# Side-chain replacements in an antibody Fv directed at STARD5

The starting design was an antibody Fv of 229 residues that could not be placed with any certainty on its target, bovine StAR-related lipid transfer protein 5 (STARD5). All structures and outcomes described here were computed, and none was tested experimentally.

Target sequence: MDLATAAQVSEAVAEKMLQYRRDKSGWKICREGNGVSVSWRPSVEFPGNLYKGEGIVNGTPEQVWDCVKPLAGTLRAQWDENVNSFEIIESLTDTLLFSRTTTPSAVMKLISPRDFVDLILVRTYEDGTISSNAANVEHPSCPPNPAYVRGFNHPCGCFCEPLPGEPNKTSLVTFFQTDLSGYLPQSVVDSFFPRSMAGFYANLEKAVKKFFG

Starting design: VH: QVQLQESGPGLVRPSQTLSLTCTVSGYSISSGYSWSWVRQPPGRGLEWIGYIYYSGSTTYNPSLKSRVTMLRDTSKNQFSLRLSSVTAADTAVYYCARLEVTSSGTVYFDYWGQGSLVTVSS VL: DIQMTQSPSSLSASVGDRVTITCRASQDISSSLNWYQQKPGKAPKLLIYRASSLQSGVPSRFSGSGSGTDFTFTISSLQPEDIATYYCQQSSSTPYTFGQGTKVEIK

Folding the sequences together gives this model.
């Protein structure tokens, strides 16, 4: 995939992410507590759910971004229990790249390890918000590996947002719509994502303290 | 419903500039997608010319890049093609088309105009 | 540029026959291949995207398969309205390129 095609694809993904962030209707809360809200609605991309996480993280936008960014120098794999490894396969620009992410087994080994190959775009906005925007892509350097079940990310990522008047707090909005593939009971899948998203915010709070506190 | 319609002169003299306009209805060209030109010489296959992003940036087929300019007029919901220094080899049916991107990273042309034959002849 | 070689250039078949068209890319394009139908005097129409995904409203007798460099388009039971020229098109890298086309006729 050349730079021109990747730019077009990633911009389309980023525009879908903006639509999700702006749309206030159709969301159903499935988990709420400790300043974190997880909501869902049916995905239009696949027969599954689109999940939205919303929470305030105690840290500056720069500190929070360093923990979550899908870029070189990220701290993500050091603290995120759902990320075993994050590898940059190819960088087309500083903010447009191909990645491979691996996950550990989950739910008492009912969910075996997955790998994900994604095209990632990072956007910066005039208000200081930074977004990550990712979706599944095929890459010749990353054929299916029998050690993993190949997962499929539909448009996903986060918005790392400054809070006016609160420089040491960050609003983090996350979106996930992931096909884990394989033969998994729907009830296992439906319980896994909300729990994992709530756990992500709790672990991120600890990570920001650990790395910057 | 999204519709695309080509307009412009059907006859252009050699060495002059071919100019075509695509009028889009049912979707704002500044709101999404890429907007493309594709041509087909009579009895021949299809050749992609280029596209303009909804944000205004352009990408052209390298074989035509030195002679091609694409622009848009968002107030009229139109995008245009200029092809300079034409020869008989540029005689073709010219299509405008919308370039769709799926969440799976696939790119394809989902809506096409009816096509406009442009003949380059002295 | 990625060259797309389509075969055969033309074919004749009877109503109800299985029709197969192949397309080969000059380099690995993963699954970034689309199939279009063009009836005489009309614009192309998308049938299949990403090698094997059927566009909405397209009859199920149309199918596609393949990845990498070798792709196949199939009409399981040819109908009179399927008289057209069929094009493969790669969308992996610019310039986006088309096969030469396959003209399908009824005997």
């Amino acid at each position: 995939m050349d730079l021109a095609t990747a730019a077009q694809v990633s911009e389309a993904v980023a525009e879908k992410m903006l639509q999700y962030r702006r749309d206030k209707s159709g969301w159903k809360i499935c988990r709420e507590g400790n300043g974190v809200s997880v909501s869902w609605r049916p995905s239009v991309e696949f027969p599954g759910n689109l999940y939205k996480g919303e929470g305030i993280v105690n840290g500056t936008p720069e500190q929070v971004w360093d923990c979550v960014k899908p870029l070189a120098g990220t701290l993500r794999a050091q603290w995120d229990e759902n990320v075993n490894s994050f590898e940059i396969i190819e960088s087309l620009t500083d903010t447009l790249l191909f990645s491979r992410t691996t996950t550990p087994s989950a739910v008492m080994k009912l969910i075996s390890p997955r790998d994900f190959v994604d095209l990632i775009l990072v956007r910066t906005y005039e208000d200081g918000t930074i977004s990550s925007n990712a979706a599944n892509v095929e890459h010749p350097s990353c054929p299916p590996n029998p050690a993993y079940v190949r997962g499929f990310n539909h448009p996903c990522g986060c918005f790392c947002e400054p809070l006016p008047g609160e420089p040491n707090k960050t609003s983090l909005v996350t979106f996930f719509q992931t096909d884990l593939s394989g033969y998994l009971p729907q009830s296992v899948v439906d319980s896994f994502f909300p729990r994992s998203m709530a756990g992500f915010y709790a672990n991120l709070e600890k990570a920001v303290k650990k790395f910057f506190g | 419903q999204v519709q695309l319609q080509e307009s412009g002169p059907g006859l252009v003299r050699p060495s002059q500039t071919l100019s075509l306009t695509c009028t889009v209805s049912g979707y704002s060209i500044s709101s999404g997608y890429s907007w493309s030109w594709v041509r087909q010489p009579p009895g021949r296959g299809l050749e992609w010319i280029g596209y303009i992003y909804y944000s205004g940036s352009t990408t052209y087929n390298p074989s035509l890049k030195s002679r091609v300019t694409m622009l848009r007029d968002t107030s009229k919901n139109q995008f245009s093609l200029r092809l300079s220094s034409v020869t008989a080899a540029d005689t073709a049916v010219y299509y405008c088309a919308r370039l769709e991107v799926t969440s799976s990273g696939t790119v394809y042309f989902d809506y096409w105009g009816q096509g406009s034959l442009v003949t380059v002849s002295s | 540029d990625i060259q797309m070689t389509q075969s055969p250039s033309s074919l004749s078949a009877s109503v109800g026959d299985r029709v197969t068209i192949t397309c080969r890319a000059s380099q690995d394009i993963s699954s970034s291949l689309n199939w279009y139908q063009q009836k005489p005097g009309k614009a192309p129409k998308l049938l299949i995207y990403r090698a094997s995904s059927l566009q909405s409203g397209v009859p199920s007798r149309f199918s596609g398969s393949g990845s990498g460099t070798d792709f196949t388009f199939t009409i399981s039971s040819l109908q009179p309205e399927d008289i057209a020229t069929y094009y493969c098109q790669q969308s992996s890298s610019t310039p986006y390129t088309f096969g030469q086309g396959t003209k399908v006729e009824i005997k």

Binder residues are marked HC (heavy chain) or LC (light chain), and unmarked residues belong to the target. Numbering runs sequentially along each chain and follows no antibody scheme. Each design was made from, and compared with, the best one so far, called the reference.

## Design 1: HC S104Y and LC S92Y

Pairing HC S104Y with LC S92Y left predicted binding unchanged and as poor as at the start. The tyrosines added aromatic surface to CDR-H3 and CDR-L3, but the Fv still lacked a reliable placement, so no contacts could be interpreted. The starting design remained the reference.

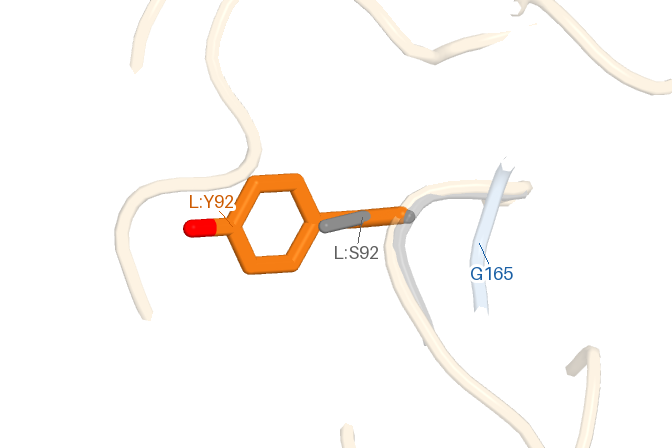
LC S92Y near target G165, with the old binder overlaid on the new pose, the old side chain gray, the new one orange and the target blue. Only one of the repeated predictions is pictured each time, with dashes for its possible hydrogen bonds; a bond that most other predictions lack is treated as absent in the text.

## Design 2: HC Y51T and LC T94S

HC Y51T with LC T94S was predicted to be neutral. Trimming these side chains in CDR-H2 and CDR-L3 left the position of the Fv just as uncertain, and neither replacement was kept.

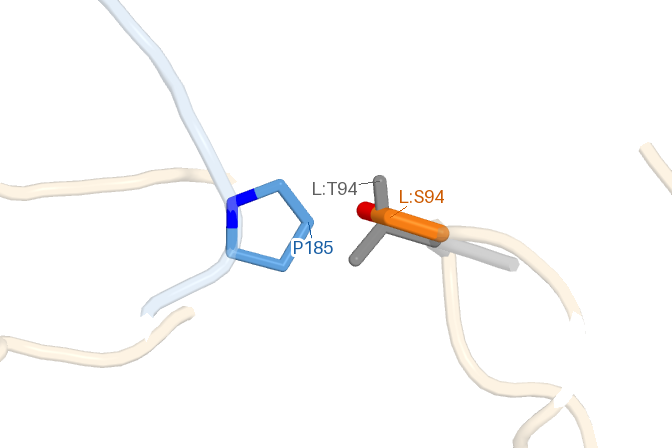
LC T94S near target P185, with the old binder overlaid on the new pose.

## Design 3: LC S32Y

LC S32Y, in CDR-L1, was predicted to boost binding greatly. Whereas the serine version had no dependable orientation, the tyrosine lay against M1 and E138 and formed a hydrogen bond to the E138 backbone. Its long ring probably supplied an anchor that serine could not, bridging the target's N-terminus and a neighbouring loop. This design became the reference.

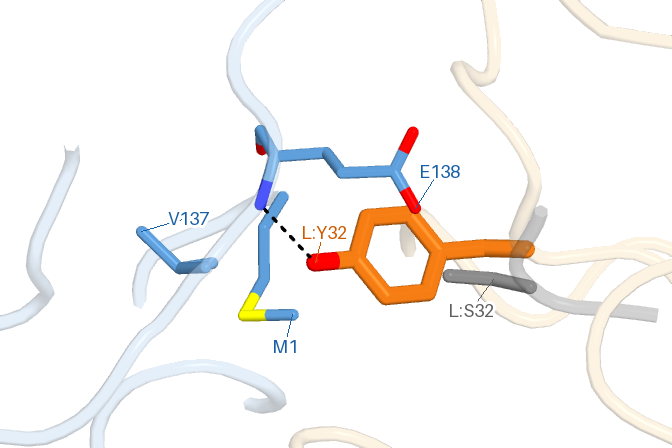
LC S32Y with target M1, V137 and E138.

## Design 4: LC S92Y

With LC S92Y, predicted binding was essentially unchanged. The CDR-L3 serine had formed hydrogen bonds to the backbones of M1 and D2; tyrosine kept the first, lost the second and rested against M1 and P140. Elsewhere, LC S31 gained a backbone hydrogen bond to E138 and LC T94 met D2, while HC S103 lost its bond to K16. Gains and losses may have cancelled, and the reference stood.

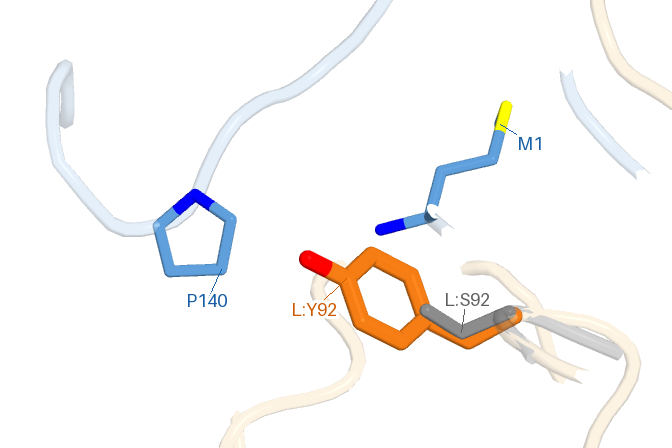
LC S92Y with target M1 and P140.

## Design 5: HC S104Y

HC S104Y alone was predicted to be deleterious. The CDR-H3 serine had only grazed N136, whereas tyrosine contacted E45, F152 and H154, with hydrogen bonds to E45 and H154. LC S31 again gained its backbone bond to E138, and HC S103 again lost its bond to K16. The added contacts did not explain the decline, although fitting the ring may have displaced the loop unfavourably. The replacement was not retained.

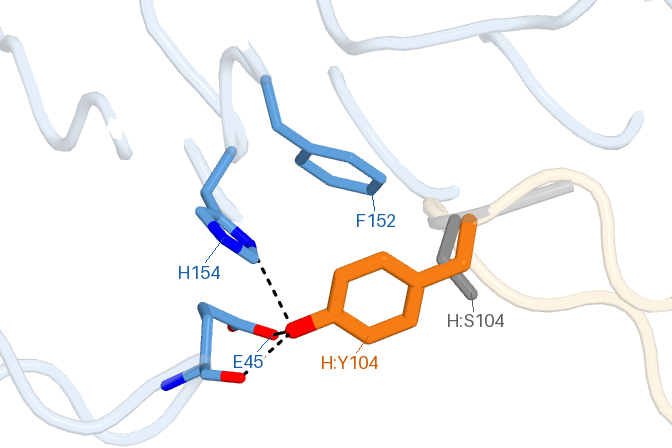
HC S104Y with target E45, F152 and H154.

## Design 6: HC S103Y, HC S104Y and LC S92Y

Together, HC S103Y, HC S104Y and LC S92Y were expected to help. HC S103 had touched the helical residues A12, V13 and K16. Its tyrosine successor kept A12 and V13, gave up K16, and reached P155 and E45, forming a hydrogen bond to the latter. HC Y104 spread across A135, N136, F152, H154 and P155, with a hydrogen bond to H154. LC Y92 met M1 and P140, with the same gains at LC S31 and LC T94 as in design 4, while LC R50 lost a salt bridge to E138.

Singly, LC S92Y had been neutral and HC S104Y deleterious, so the residue at HC 103 may have helped the adjacent ring find a better seat. HC S103Y was not tried alone, however, and the credit belonged to the combination. All three replacements entered the new reference.

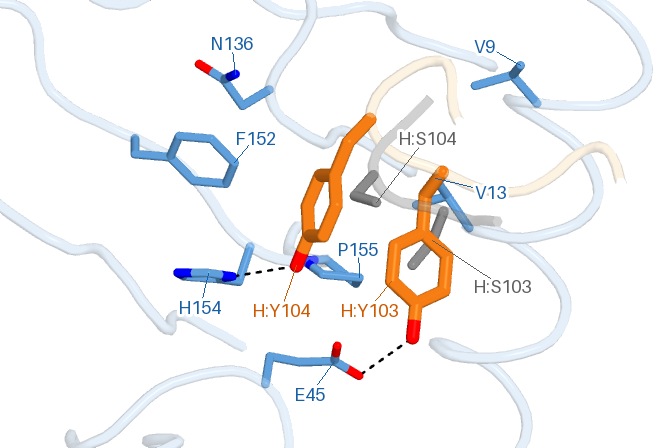
HC S103Y and HC S104Y with target V9, V13, E45, N136, F152, H154 and P155.

## Design 7: HC S55R

HC S55R was predicted to be neutral. The CDR-H2 serine had made no persistent contact, whereas arginine formed salt bridges with E11 and E15 on the helix. It also approached the positively charged R123, and this repulsion, along with the cost of removing water from charged groups, may have offset the attraction. The reference did not change.

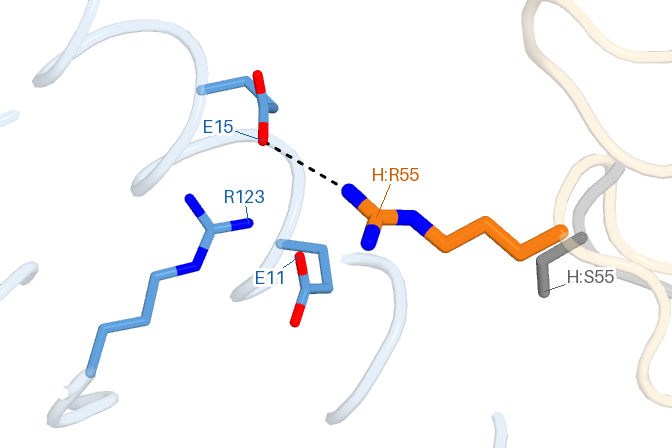
HC S55R with target E11, E15 and R123.

## Design 8: HC T102I

HC T102I was expected neither to help nor to hurt. Threonine and isoleucine both merely brushed V9 and A12, so the more hydrophobic side chain apparently found little surface to bury. Threonine was retained.

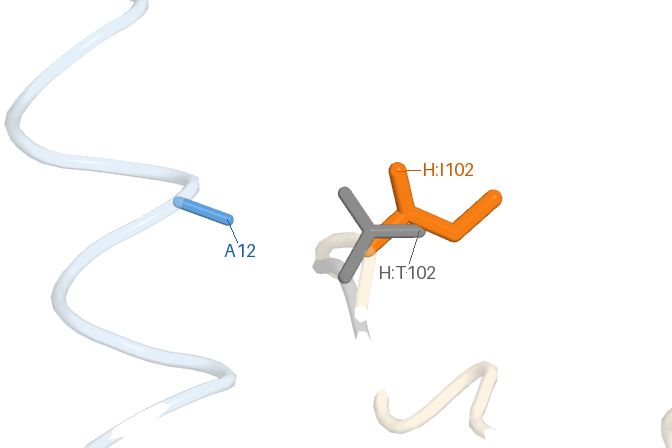
HC T102I with target A12.

## Design 9: HC S55R and HC Y103L

Combining HC S55R with HC Y103L improved predicted binding. Leucine gave up the tyrosine's interactions with E45 but held A12, V13 and P155 and recovered contact with K16. HC R55 formed a salt bridge with E15, still close to R123, and HC V101 lost contact with V9.

Because the arginine alone had been neutral, leucine was the likelier source of the gain, although the two may have cooperated. A compact aliphatic side chain plausibly suited this largely nonpolar patch better than a long ring with a polar tip. Both replacements were carried into the new reference.

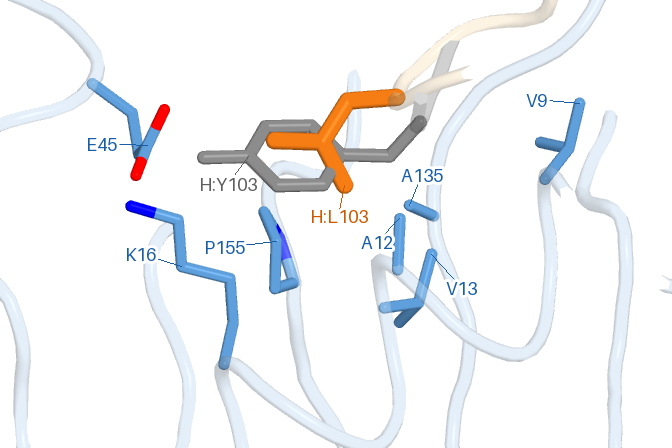
HC Y103L with target V9, A12, V13, K16, E45, A135 and P155.

## Design 10: HC Y54H and LC Q55E

The pair HC Y54H and LC Q55E was predicted to be neutral. Neither position, in CDR-H2 and CDR-L2 respectively, engaged the target consistently before or after. A new contact between HC V101 and T5 brought no evident benefit, and the pair was set aside.

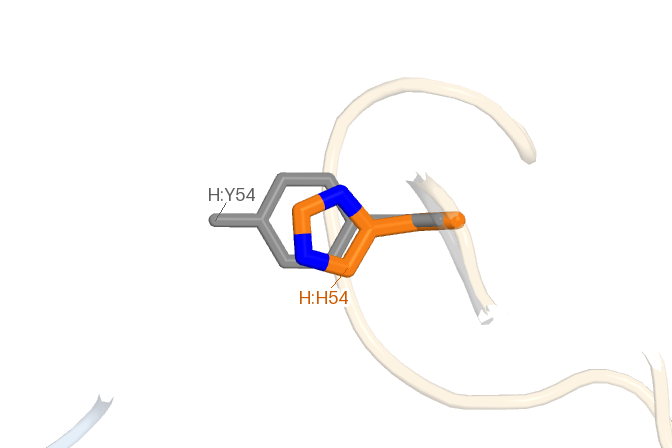
HC Y54H, with no target residue near enough to be shown.

## Design 11: HC E100T and LC Q55E

Predicted binding was about the same after HC E100T and LC Q55E. These removed a negative charge from CDR-H3 and added one to CDR-L2, at positions that made no lasting target contact in either form. HC Y54 gained a hydrogen bond to E11 and LC R50 regained its salt bridge with E138, yet the design did not displace the reference.

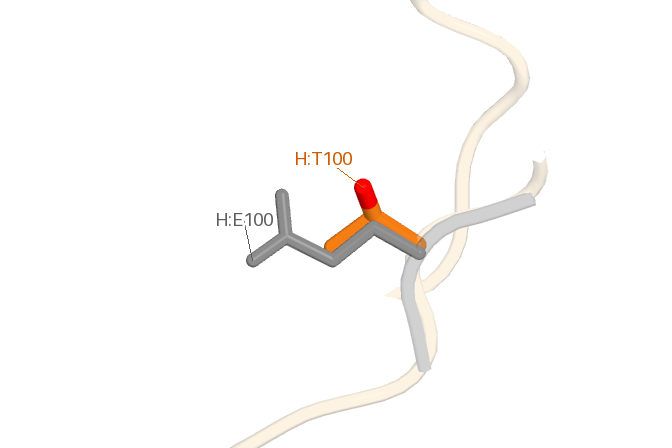
HC E100T, with no target residue within drawing range.

## Design 12: HC V101N

HC V101N was predicted to diminish binding. Valine had leaned against Q8; asparagine preserved that contact and added a hydrogen bond to the Q8 backbone. HC T59 also met A4, and LC R50 paired with E138. One possible reason for the decline was that burying a polar amide against the helix cost more than these interactions repaid. Valine stayed.

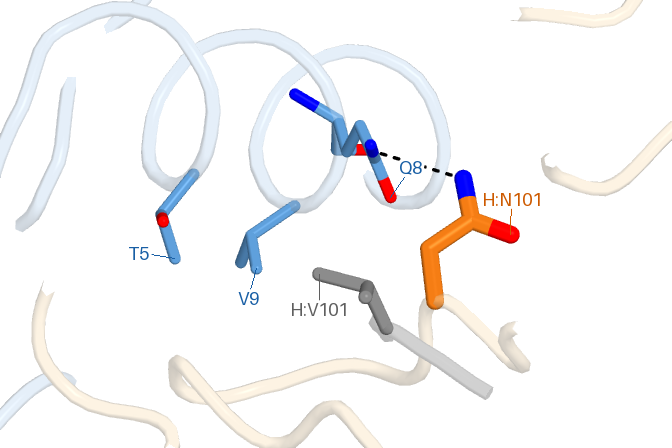
HC V101N with target T5, Q8 and V9.

## Design 13: HC G105N and LC Q55E

HC G105N with LC Q55E was predicted to be strongly deleterious. Glycine had only skimmed M1, V9 and V137, whereas asparagine pressed against V9, L119 and V137 and bonded to the backbones of A135 and N136. HC V101 gained V9 and A12, but HC Y104 lost A135, N136 and P155 and bonded to the E45 backbone, as in design 5.

LC E55 made no persistent contact and had appeared in two neutral designs, which pointed to the asparagine. Glycine's small size or backbone freedom probably allowed CDR-H3 to lie close and seat HC Y104. Neither replacement was kept.

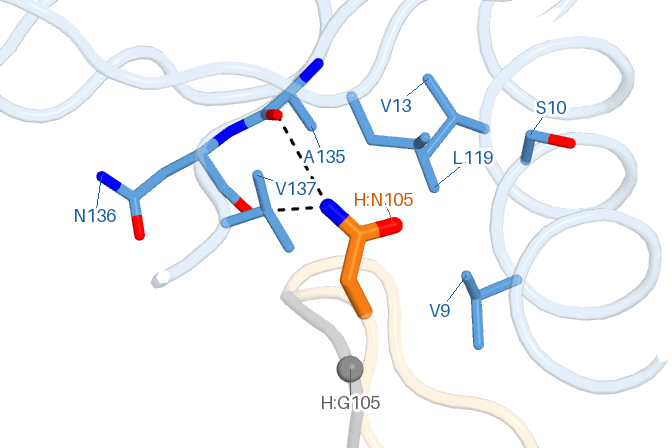
HC G105N with target V9, S10, V13, L119, A135, N136 and V137.

## Design 14: HC I29F, HC E100T and LC Q55E

HC I29F, in CDR-H1, together with HC E100T and LC Q55E, left predicted binding essentially unchanged. None of these positions held the target before or after. The salt bridge from LC R50 to E138 returned, perhaps compensating as HC R55 lost E15, HC L103 lost K16 and LC Y32 lost M1. The reference was retained.

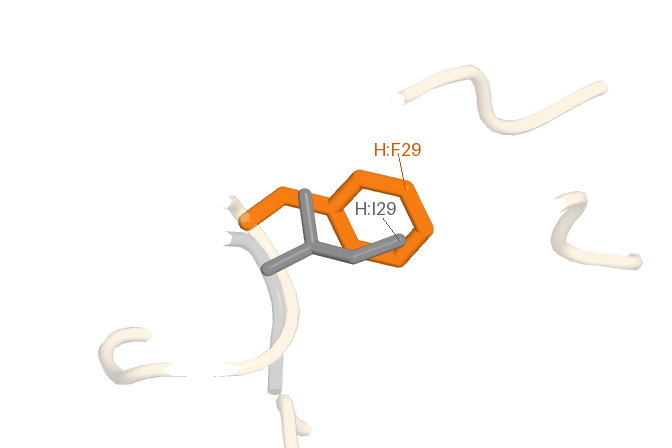
HC I29F, with no target residue close enough to appear.

## The resulting Fv

Design 9 was the best overall, differing from the start by HC S55R, HC S103L, HC S104Y, LC S32Y and LC S92Y. Its predicted binding was greatly improved, and its interface was modelled with confidence.

Final design: VH: QVQLQESGPGLVRPSQTLSLTCTVSGYSISSGYSWSWVRQPPGRGLEWIGYIYYRGSTTYNPSLKSRVTMLRDTSKNQFSLRLSSVTAADTAVYYCARLEVTLYGTVYFDYWGQGSLVTVSS VL: DIQMTQSPSSLSASVGDRVTITCRASQDISSYLNWYQQKPGKAPKLLIYRASSLQSGVPSRFSGSGSGTDFTFTISSLQPEDIATYYCQQSYSTPYTFGQGTKVEIK

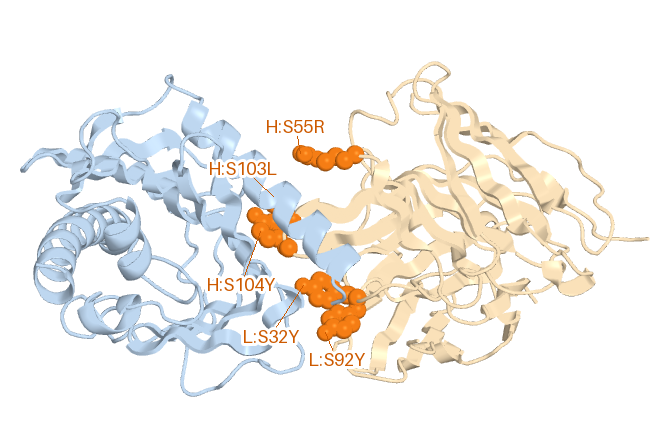
The final complex, with the target in pale blue, the binder in pale orange and side chains that differ from the start as orange spheres.

## What the predictions favoured at this site

On the light chain, the predictions favoured tyrosine at LC 32, spanning M1 and E138. Around it, LC D28, LC S30 and LC S31 held the loop bearing E138 and P140, while LC Y92, LC S93, LC T94 and LC Y96 formed hydrogen bonds along the target's N-terminal segment. On the heavy chain, HC S34, HC Y51, HC Y53 and HC V101 surrounded Q8, and HC R55 paired with E15, although that arginine brought no gain alone.

In CDR-H3, the favoured pattern was nonpolar valine at HC 101, aliphatic leucine at HC 103 against A12, V13 and P155, tyrosine at HC 104 across N136, F152 and H154, and glycine at HC 105. That tyrosine featured in improved designs only alongside a residue larger than serine at HC 103 and tyrosine at LC 92. The predictions argued against introducing it alone, placing a polar amide at HC 101 or adding bulk at HC 105, even where new hydrogen bonds formed, and they offered little reward for changing residues that did not reach the target.